# Reading an antibody interface with a sigma factor

The target is a sigma-70 family RNA polymerase sigma factor from Actinomycetes, possibly just one domain of it. The binder is an antibody Fv. All structures and outcomes here come from computation, and none has been tested by experiment.

Target sequence: MESPDELTRLALAARDGRDPWAVEDFVRAVQGDVWRLCAHLGDADRADDLAQDCFVRVLRSLRSFRGDAPVRPWLFTIVRRVVADDIRARQRRRREPVAPAAAV

Starting design: VH: QVQLVQSGAEVKKPGASVKVSCKASGYAFIINNINWVRQAPGQGLEWMGNIDPLEGDTNYNEKFKNRVTMTRDTSTSTVYMELSSLRSEDTAVYYCARERATILDYWGQGTLVTVSS VL: DIVMTQSPDSLAVSLGERATINCKSSQSLFDSKIQKILLTWYQQKPGQPPKLLIYWASTRASGVPDRFSGSGSGTDFTLTISSLQAEDVAVYYCQNSNPSSSTFGGGTKVEIK

Predicted complex (target, then binder):
Amino acid sequence: MESPDELTRLALAARDGRDPWAVEDFVRAVQGDVWRLCAHLGDADRADDLAQDCFVRVLRSLRSFRGDAPVRPWLFTIVRRVVADDIRARQRRRREPVAPAAAV
Amino acid sequence: QVQLVQSGAEVKKPGASVKVSCKASGYAFIINNINWVRQAPGQGLEWMGNIDPLEGDTNYNEKFKNRVTMTRDTSTSTVYMELSSLRSEDTAVYYCARERATILDYWGQGTLVTVSS
Amino acid sequence: DIVMTQSPDSLAVSLGERATINCKSSQSLFDSKIQKILLTWYQQKPGQPPKLLIYWASTRASGVPDRFSGSGSGTDFTLTISSLQAEDVAVYYCQNSNPSSSTFGGGTKVEIK
């Protein structure tokens, strides 16, 4: 298992495109944690789809990753946002009549 | 296990179009390009092009560029190849293949497209 | 387009003997960004899709027996089967595997003599 510094180096290699394995190695290194967080924050039935949506956004955002801080907190911020967006979208589709607990 | 499962065989008339699907499973669909390679009966392999499933960007072999369109649907992890203005010379087995670090490491089972009058 | 020329078109080799397949590209296949030679070899048996054998000119893919080796640089490349086995009867293809514009060689059929 790679250290946090090693994972950040791998993310930067994936961003830069000089190591042809880096994107896959990065995804493989974090996919379990991403899946588990998606299952925890959403639900297990959605976790595969949520994880894919997370990696779409992560890979698109990677070009902006600066490497100033460890990549893992940056990654999990994206995961939380993706799951929150999915929850809101599902609530809108089921809504009717009453807003869910989010009325806080 | 990585799998690429293609749609079934097609019989078409000259001038028609065909759309072959390739459903990926067992890996993160968006991280690897999908290539299309065809093989006419008794002939060699011919690269048709590829698609980046993340952004939908394509590279096409110049021979097919005016007749081929590749698309993807991330929600179903599926790539499509559509070839228009079919001719008898387009009779071939059409393969999809996963591109990993510049190589085609997993291939679909192939889809036979027969173009005859 | 980079033209890929394979020779011979077919090759008959006795079991246990060496088979040598040549591939020539019309231009260099070196990619300066990733520092690799984008030359790939595939094996195809009748009724099956191609199977990856060798990539980056000389790197054996996972699960490929040690009797398969690739060599070459510049524009001249070789696939060698050091001791032909019965299961090695197939057509072999080289590929310019540049993702922006790829081409295959014409293939070499290997048979048992």

Numbering is sequential along each chain. Binder residues are marked heavy or light.

The starting design sits on a mostly helical surface. Heavy Ile30 and Leu54 cover a hydrophobic patch formed by target Phe55, Val56 and Leu59, with heavy Glu55 beside target Arg60 and Arg63. Heavy Ile31 and Arg100 meet target Glu24. Heavy Ala101 and light Tyr55 and Trp56 gather around target Trp21, while light Lys33 and Ile34 reach the loop holding target Gly17 and Pro20.

## 1. Heavy p.Thr102Tyr

Does this design bind less well than the starting design?

Prediction: No, about as well. Neither threonine nor tyrosine makes lasting contact with the target from this CDR-H3 position, so the added ring seems to have little to offer. The starting design stays.

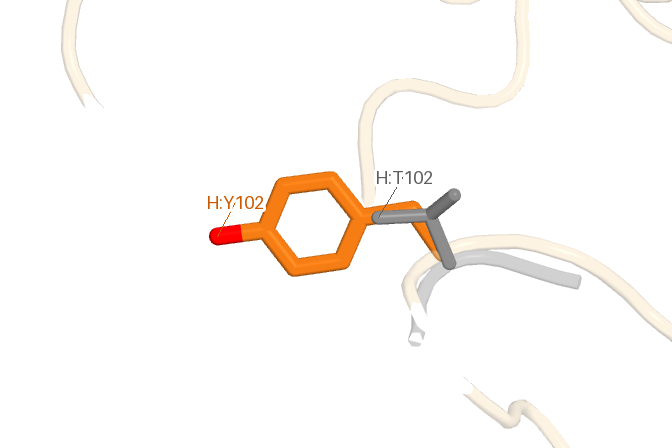
Heavy p.Thr102Tyr has no target residue near enough to draw; close-ups show the old side chain in gray, the new in orange and target residues in blue. In every panel, a dashed line is a polar contact in that particular model; the text counts only contacts that most of the models share.

## 2. Light p.Ile34Ser

Is this replacement tolerated without loss of affinity?

Prediction: No, much affinity is lost. In CDR-L1, isoleucine rests against target Pro20, and with serine the complex cannot be placed reliably. A small polar side chain probably leaves the proline's nonpolar ring uncovered. Isoleucine stays.

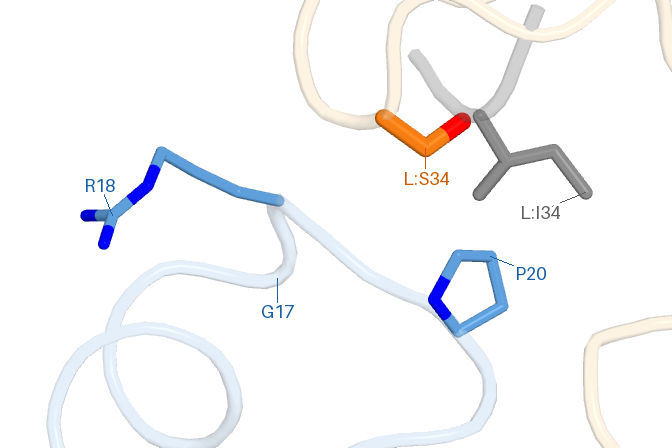
Light p.Ile34Ser with target Gly17, Arg18 and Pro20.

## 3. Heavy p.Leu54Gln

Would you keep this design or drop it?

Prediction: Drop it; binding suffers. This CDR-H2 leucine lies against target Val56, Leu59 and Arg60, and has a backbone hydrogen bond with Arg60. Glutamine leaves the binding position uncertain. Although similar in size, it brings a polar amide that likely suits the hydrophobic patch poorly.

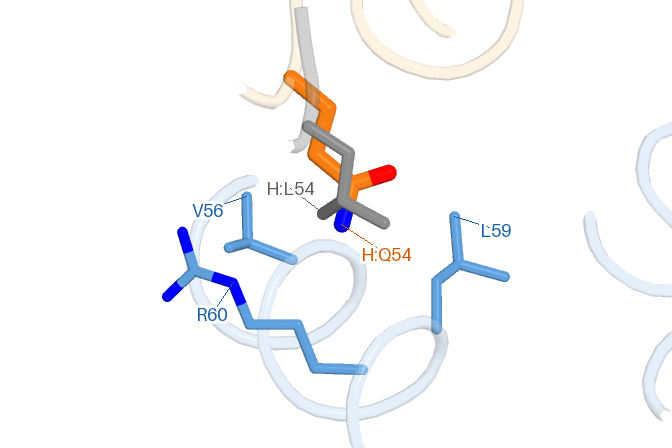
Heavy p.Leu54Gln with target Val56, Leu59 and Arg60.

## 4. Heavy p.Ile103Ala

True or false: with this replacement, the binder no longer binds as well as the best design so far.

Prediction: False; it binds better now. Neither side chain at this CDR-H3 position holds a contact with the target, but light Ile34 gains one with target Arg18. Removing bulk may let the loops settle differently, an indirect effect. This becomes the best design so far.

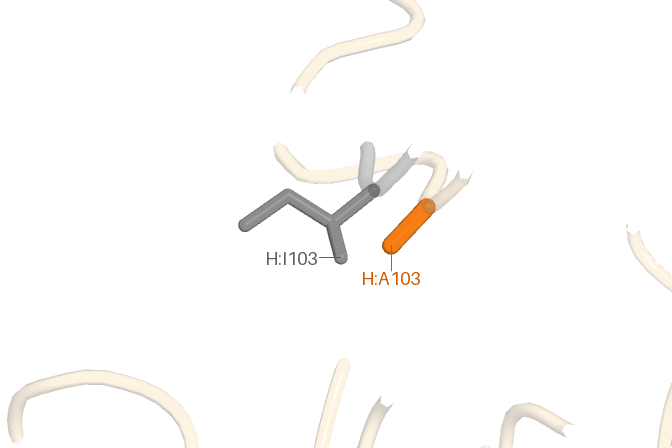
Heavy p.Ile103Ala, with no target residue near enough to draw.

## 5. Light p.Lys33Tyr

How would binding shift if the binder took on this replacement?

Prediction: It would likely weaken sharply. The CDR-L1 lysine lies against target Gly17, while the tyrosine design finds no dependable fit. A rigid ring may follow this loop less easily than a slender, flexible chain. Lysine stays.

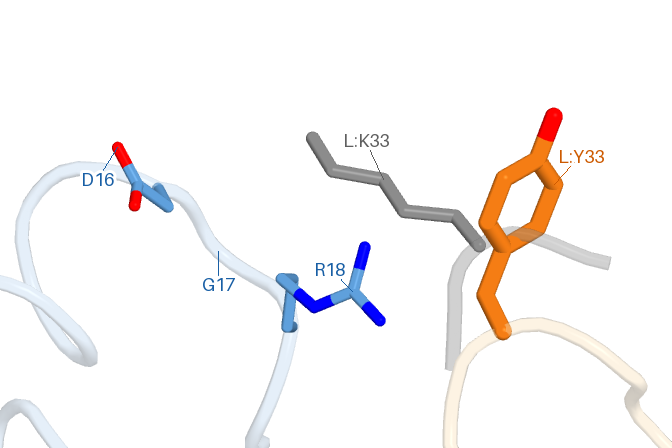
Light p.Lys33Tyr with target Asp16, Gly17 and Arg18.

## 6. Light p.Ile34His

Does this design bind less well than the best design so far?

Prediction: Yes, far less well. Isoleucine now touches both target Arg18 and Pro20, and histidine leaves the docking in doubt. Taken with serine, this suggests that the position needs a nonpolar surface, which neither a small nor a larger polar residue supplies.

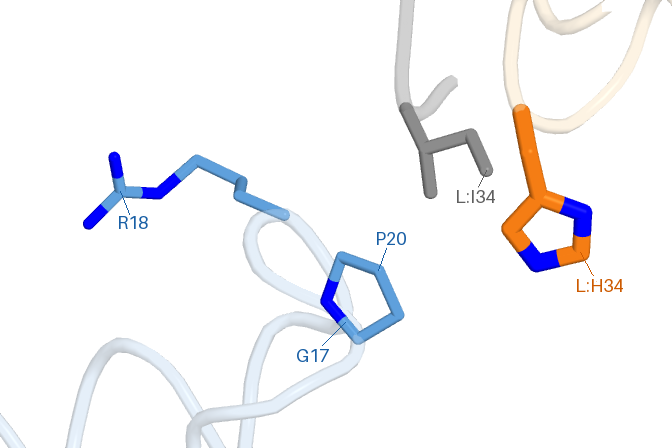
Light p.Ile34His with target Gly17, Arg18 and Pro20.

## 7. Heavy p.Ile30Thr

Is this replacement tolerated without loss of affinity?

Prediction: No, affinity falls steeply. This CDR-H1 isoleucine nestles against target Phe55, Val56 and Leu59. With threonine, no trustworthy arrangement emerges. Threonine is shorter and carries a hydroxyl, and either feature could matter on so hydrophobic a surface.

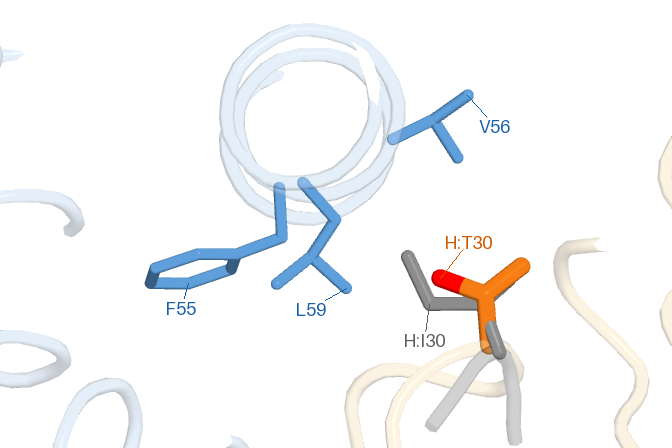
Heavy p.Ile30Thr with target Phe55, Val56 and Leu59.

## 8. Heavy p.Leu54Trp

Would you keep this design or drop it?

Prediction: Drop it; binding suffers badly. Leucine's fit against target Val56, Leu59 and Arg60 gives way to an uncertain complex. Tryptophan is hydrophobic too, so its bulk and flat shape are the likelier problem.

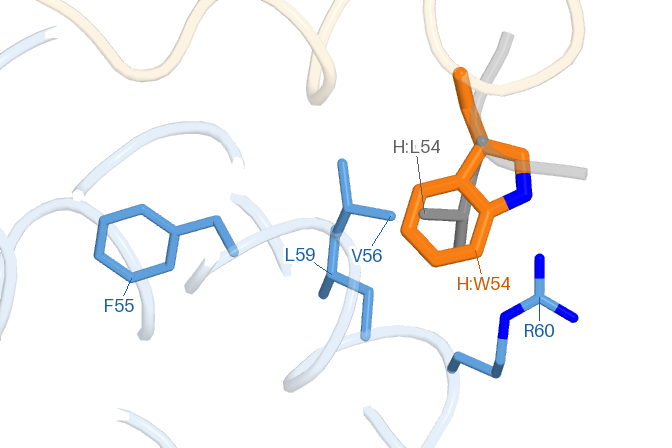
Heavy p.Leu54Trp with target Phe55, Val56, Leu59 and Arg60.

## 9. Heavy p.Ala101Gly

True or false: with this replacement, the binder no longer binds as well as the best design so far.

Prediction: True, it binds less well. The CDR-H3 alanine sits against target Trp21, whereas glycine only grazes Pro20 and Trp21. Losing the methyl group probably costs a snug contact and may also loosen the loop. Alanine stays.

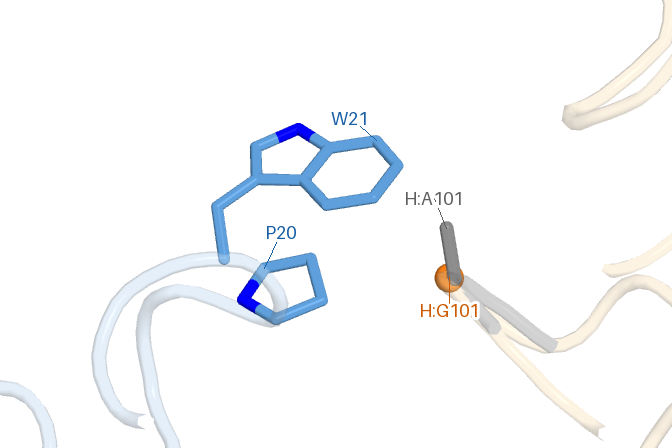
Heavy p.Ala101Gly with target Pro20 and Trp21.

## 10. Heavy p.Ile30Val

How would binding shift if the binder took on this replacement?

Prediction: It would probably not shift much. Valine keeps the contact with target Val56 but loses those with Phe55 and Leu59. Since valine and threonine are close in shape, threonine's polarity now looks like the cause of its poor showing. With no clear gain, isoleucine stays.

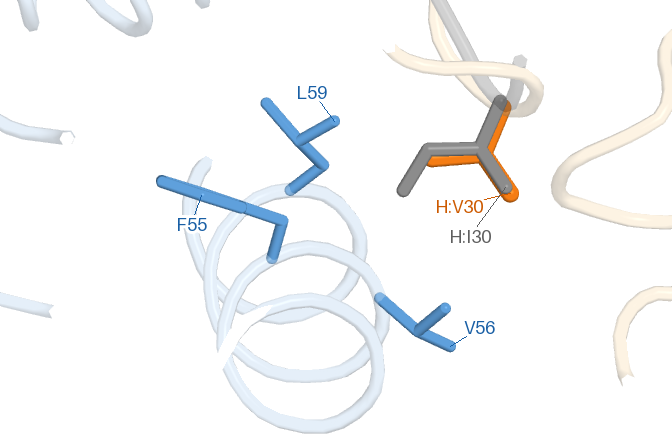
Heavy p.Ile30Val with target Phe55, Val56 and Leu59.

## 11. Heavy p.Leu54Tyr

Does this design bind less well than the best design so far?

Prediction: Yes, by a wide margin. Where leucine fits against target Val56, Leu59 and Arg60, tyrosine yields no reliable placement. Both aromatic replacements fare worse than glutamine, suggesting that this spot tolerates bulk even less than polarity.

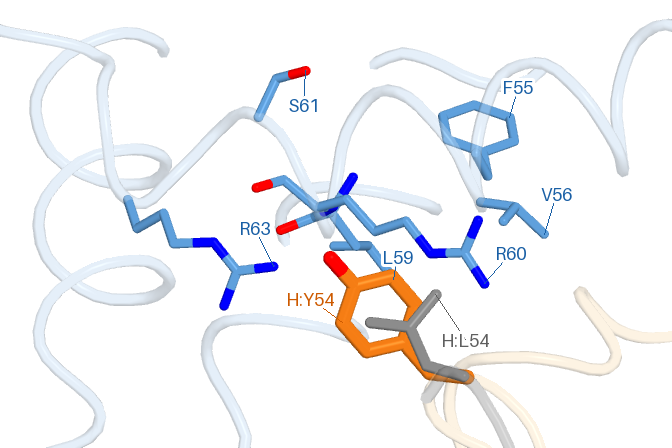
Heavy p.Leu54Tyr with target Phe55, Val56, Leu59, Arg60, Ser61 and Arg63.

## 12. Heavy p.Glu55Trp

Is this replacement tolerated without loss of affinity?

Prediction: Yes, and affinity even improves. The CDR-H2 glutamate forms salt bridges with target Arg60 and Arg63, and tryptophan instead lies against both residues. Exposed salt bridges often contribute little because water competes for the charges. A broad ring may gain more by covering the arginines, perhaps through cation–π attraction. This becomes the best design so far, retaining heavy Ala103.

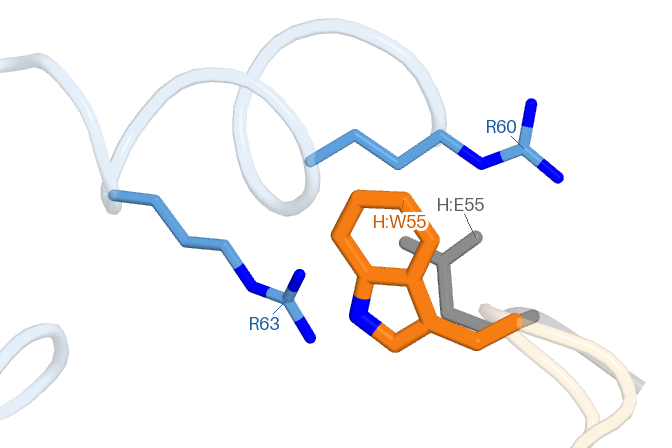
Heavy p.Glu55Trp with target Arg60 and Arg63.

## 13. Heavy p.Asn32His

Would you keep this design or drop it?

Prediction: Keep it; binding improves. The CDR-H1 asparagine has no persistent target contact, and histidine just brushes target Glu24. So faint a contact does not fully explain the gain. Histidine joins heavy Trp55 and Ala103 in the best design so far.

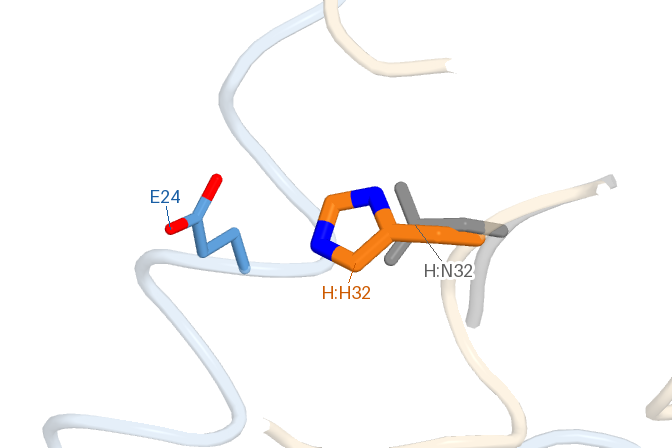
Heavy p.Asn32His with target Glu24.

## 14. Heavy p.Arg100Asn

True or false: with this replacement, the binder no longer binds as well as the best design so far.

Prediction: True, it binds much less well. This CDR-H3 arginine leans on target Trp21 and forms a salt bridge with Glu24, despite the like charge of target Arg28 nearby. With asparagine, the complex has no convincing arrangement. A short, neutral side chain probably forfeits both interactions. Arginine stays.

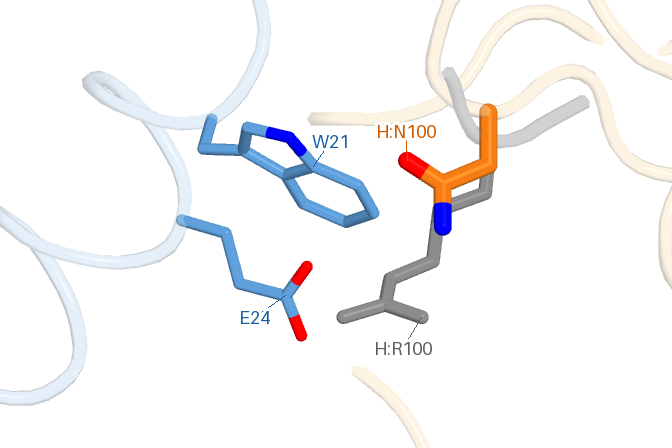
Heavy p.Arg100Asn with target Trp21 and Glu24.

## 15. Light p.Lys33Arg

How would binding shift if the binder took on this replacement?

Prediction: It would likely weaken a great deal. Lysine rests against target Gly17, whereas arginine hydrogen-bonds to that residue's backbone. The charge is preserved and a bond is added, so the contacts do not explain the loss. As with tyrosine, a broader side chain may fit poorly. Lysine stays.

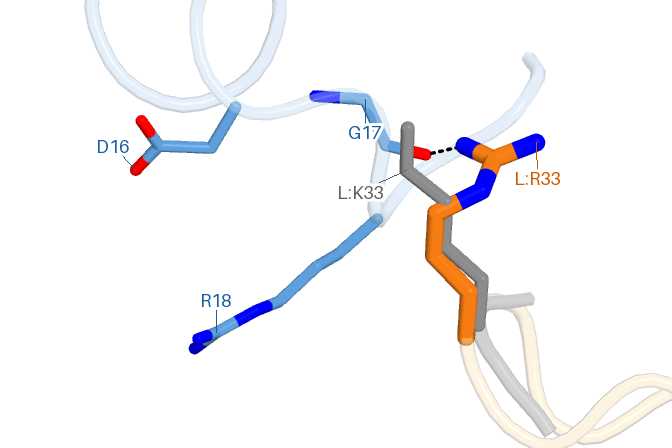
Light p.Lys33Arg with target Asp16, Gly17 and Arg18.

## The final design

The best design overall is design 13, carrying heavy p.Asn32His + p.Glu55Trp + p.Ile103Ala. It is predicted to bind far better than the starting design, and its interface is modelled with confidence.

Final design: VH: QVQLVQSGAEVKKPGASVKVSCKASGYAFIIHNINWVRQAPGQGLEWMGNIDPLWGDTNYNEKFKNRVTMTRDTSTSTVYMELSSLRSEDTAVYYCARERATALDYWGQGTLVTVSS VL: DIVMTQSPDSLAVSLGERATINCKSSQSLFDSKIQKILLTWYQQKPGQPPKLLIYWASTRASGVPDRFSGSGSGTDFTLTISSLQAEDVAVYYCQNSNPSSSTFGGGTKVEIK

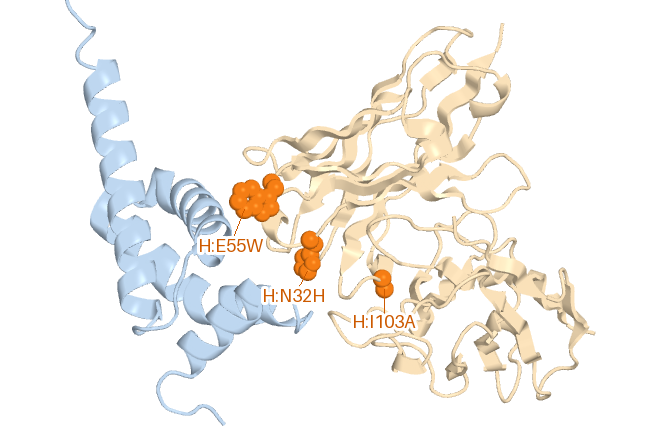
The whole final complex, with the target pale blue, the binder pale orange and the side chains that differ from the start as orange spheres.

## What this target wants from a binder

On the patch formed by target Phe55, Val56 and Leu59, the predictions favor medium-sized aliphatic side chains: isoleucine or valine at heavy 30 and leucine at heavy 54. They disfavor polar replacements at both positions and aromatic rings at heavy 54. Next door, at heavy 55, they prefer tryptophan to glutamate against target Arg60 and Arg63.

Around target Trp21 and Glu24, they favor the reach and charge of heavy Arg100 and the methyl group of heavy Ala101, so trimming either is best avoided. Heavy Ile31 and light Tyr55 and Trp56 also line this area, but were never varied.

At the target loop, they favor nonpolar isoleucine at light 34 over serine or histidine, and lysine at light 33 over tyrosine or even arginine. Finally, they favor heavy His32 and Ala103, which make little or no target contact, so positions just outside the interface deserve attention too.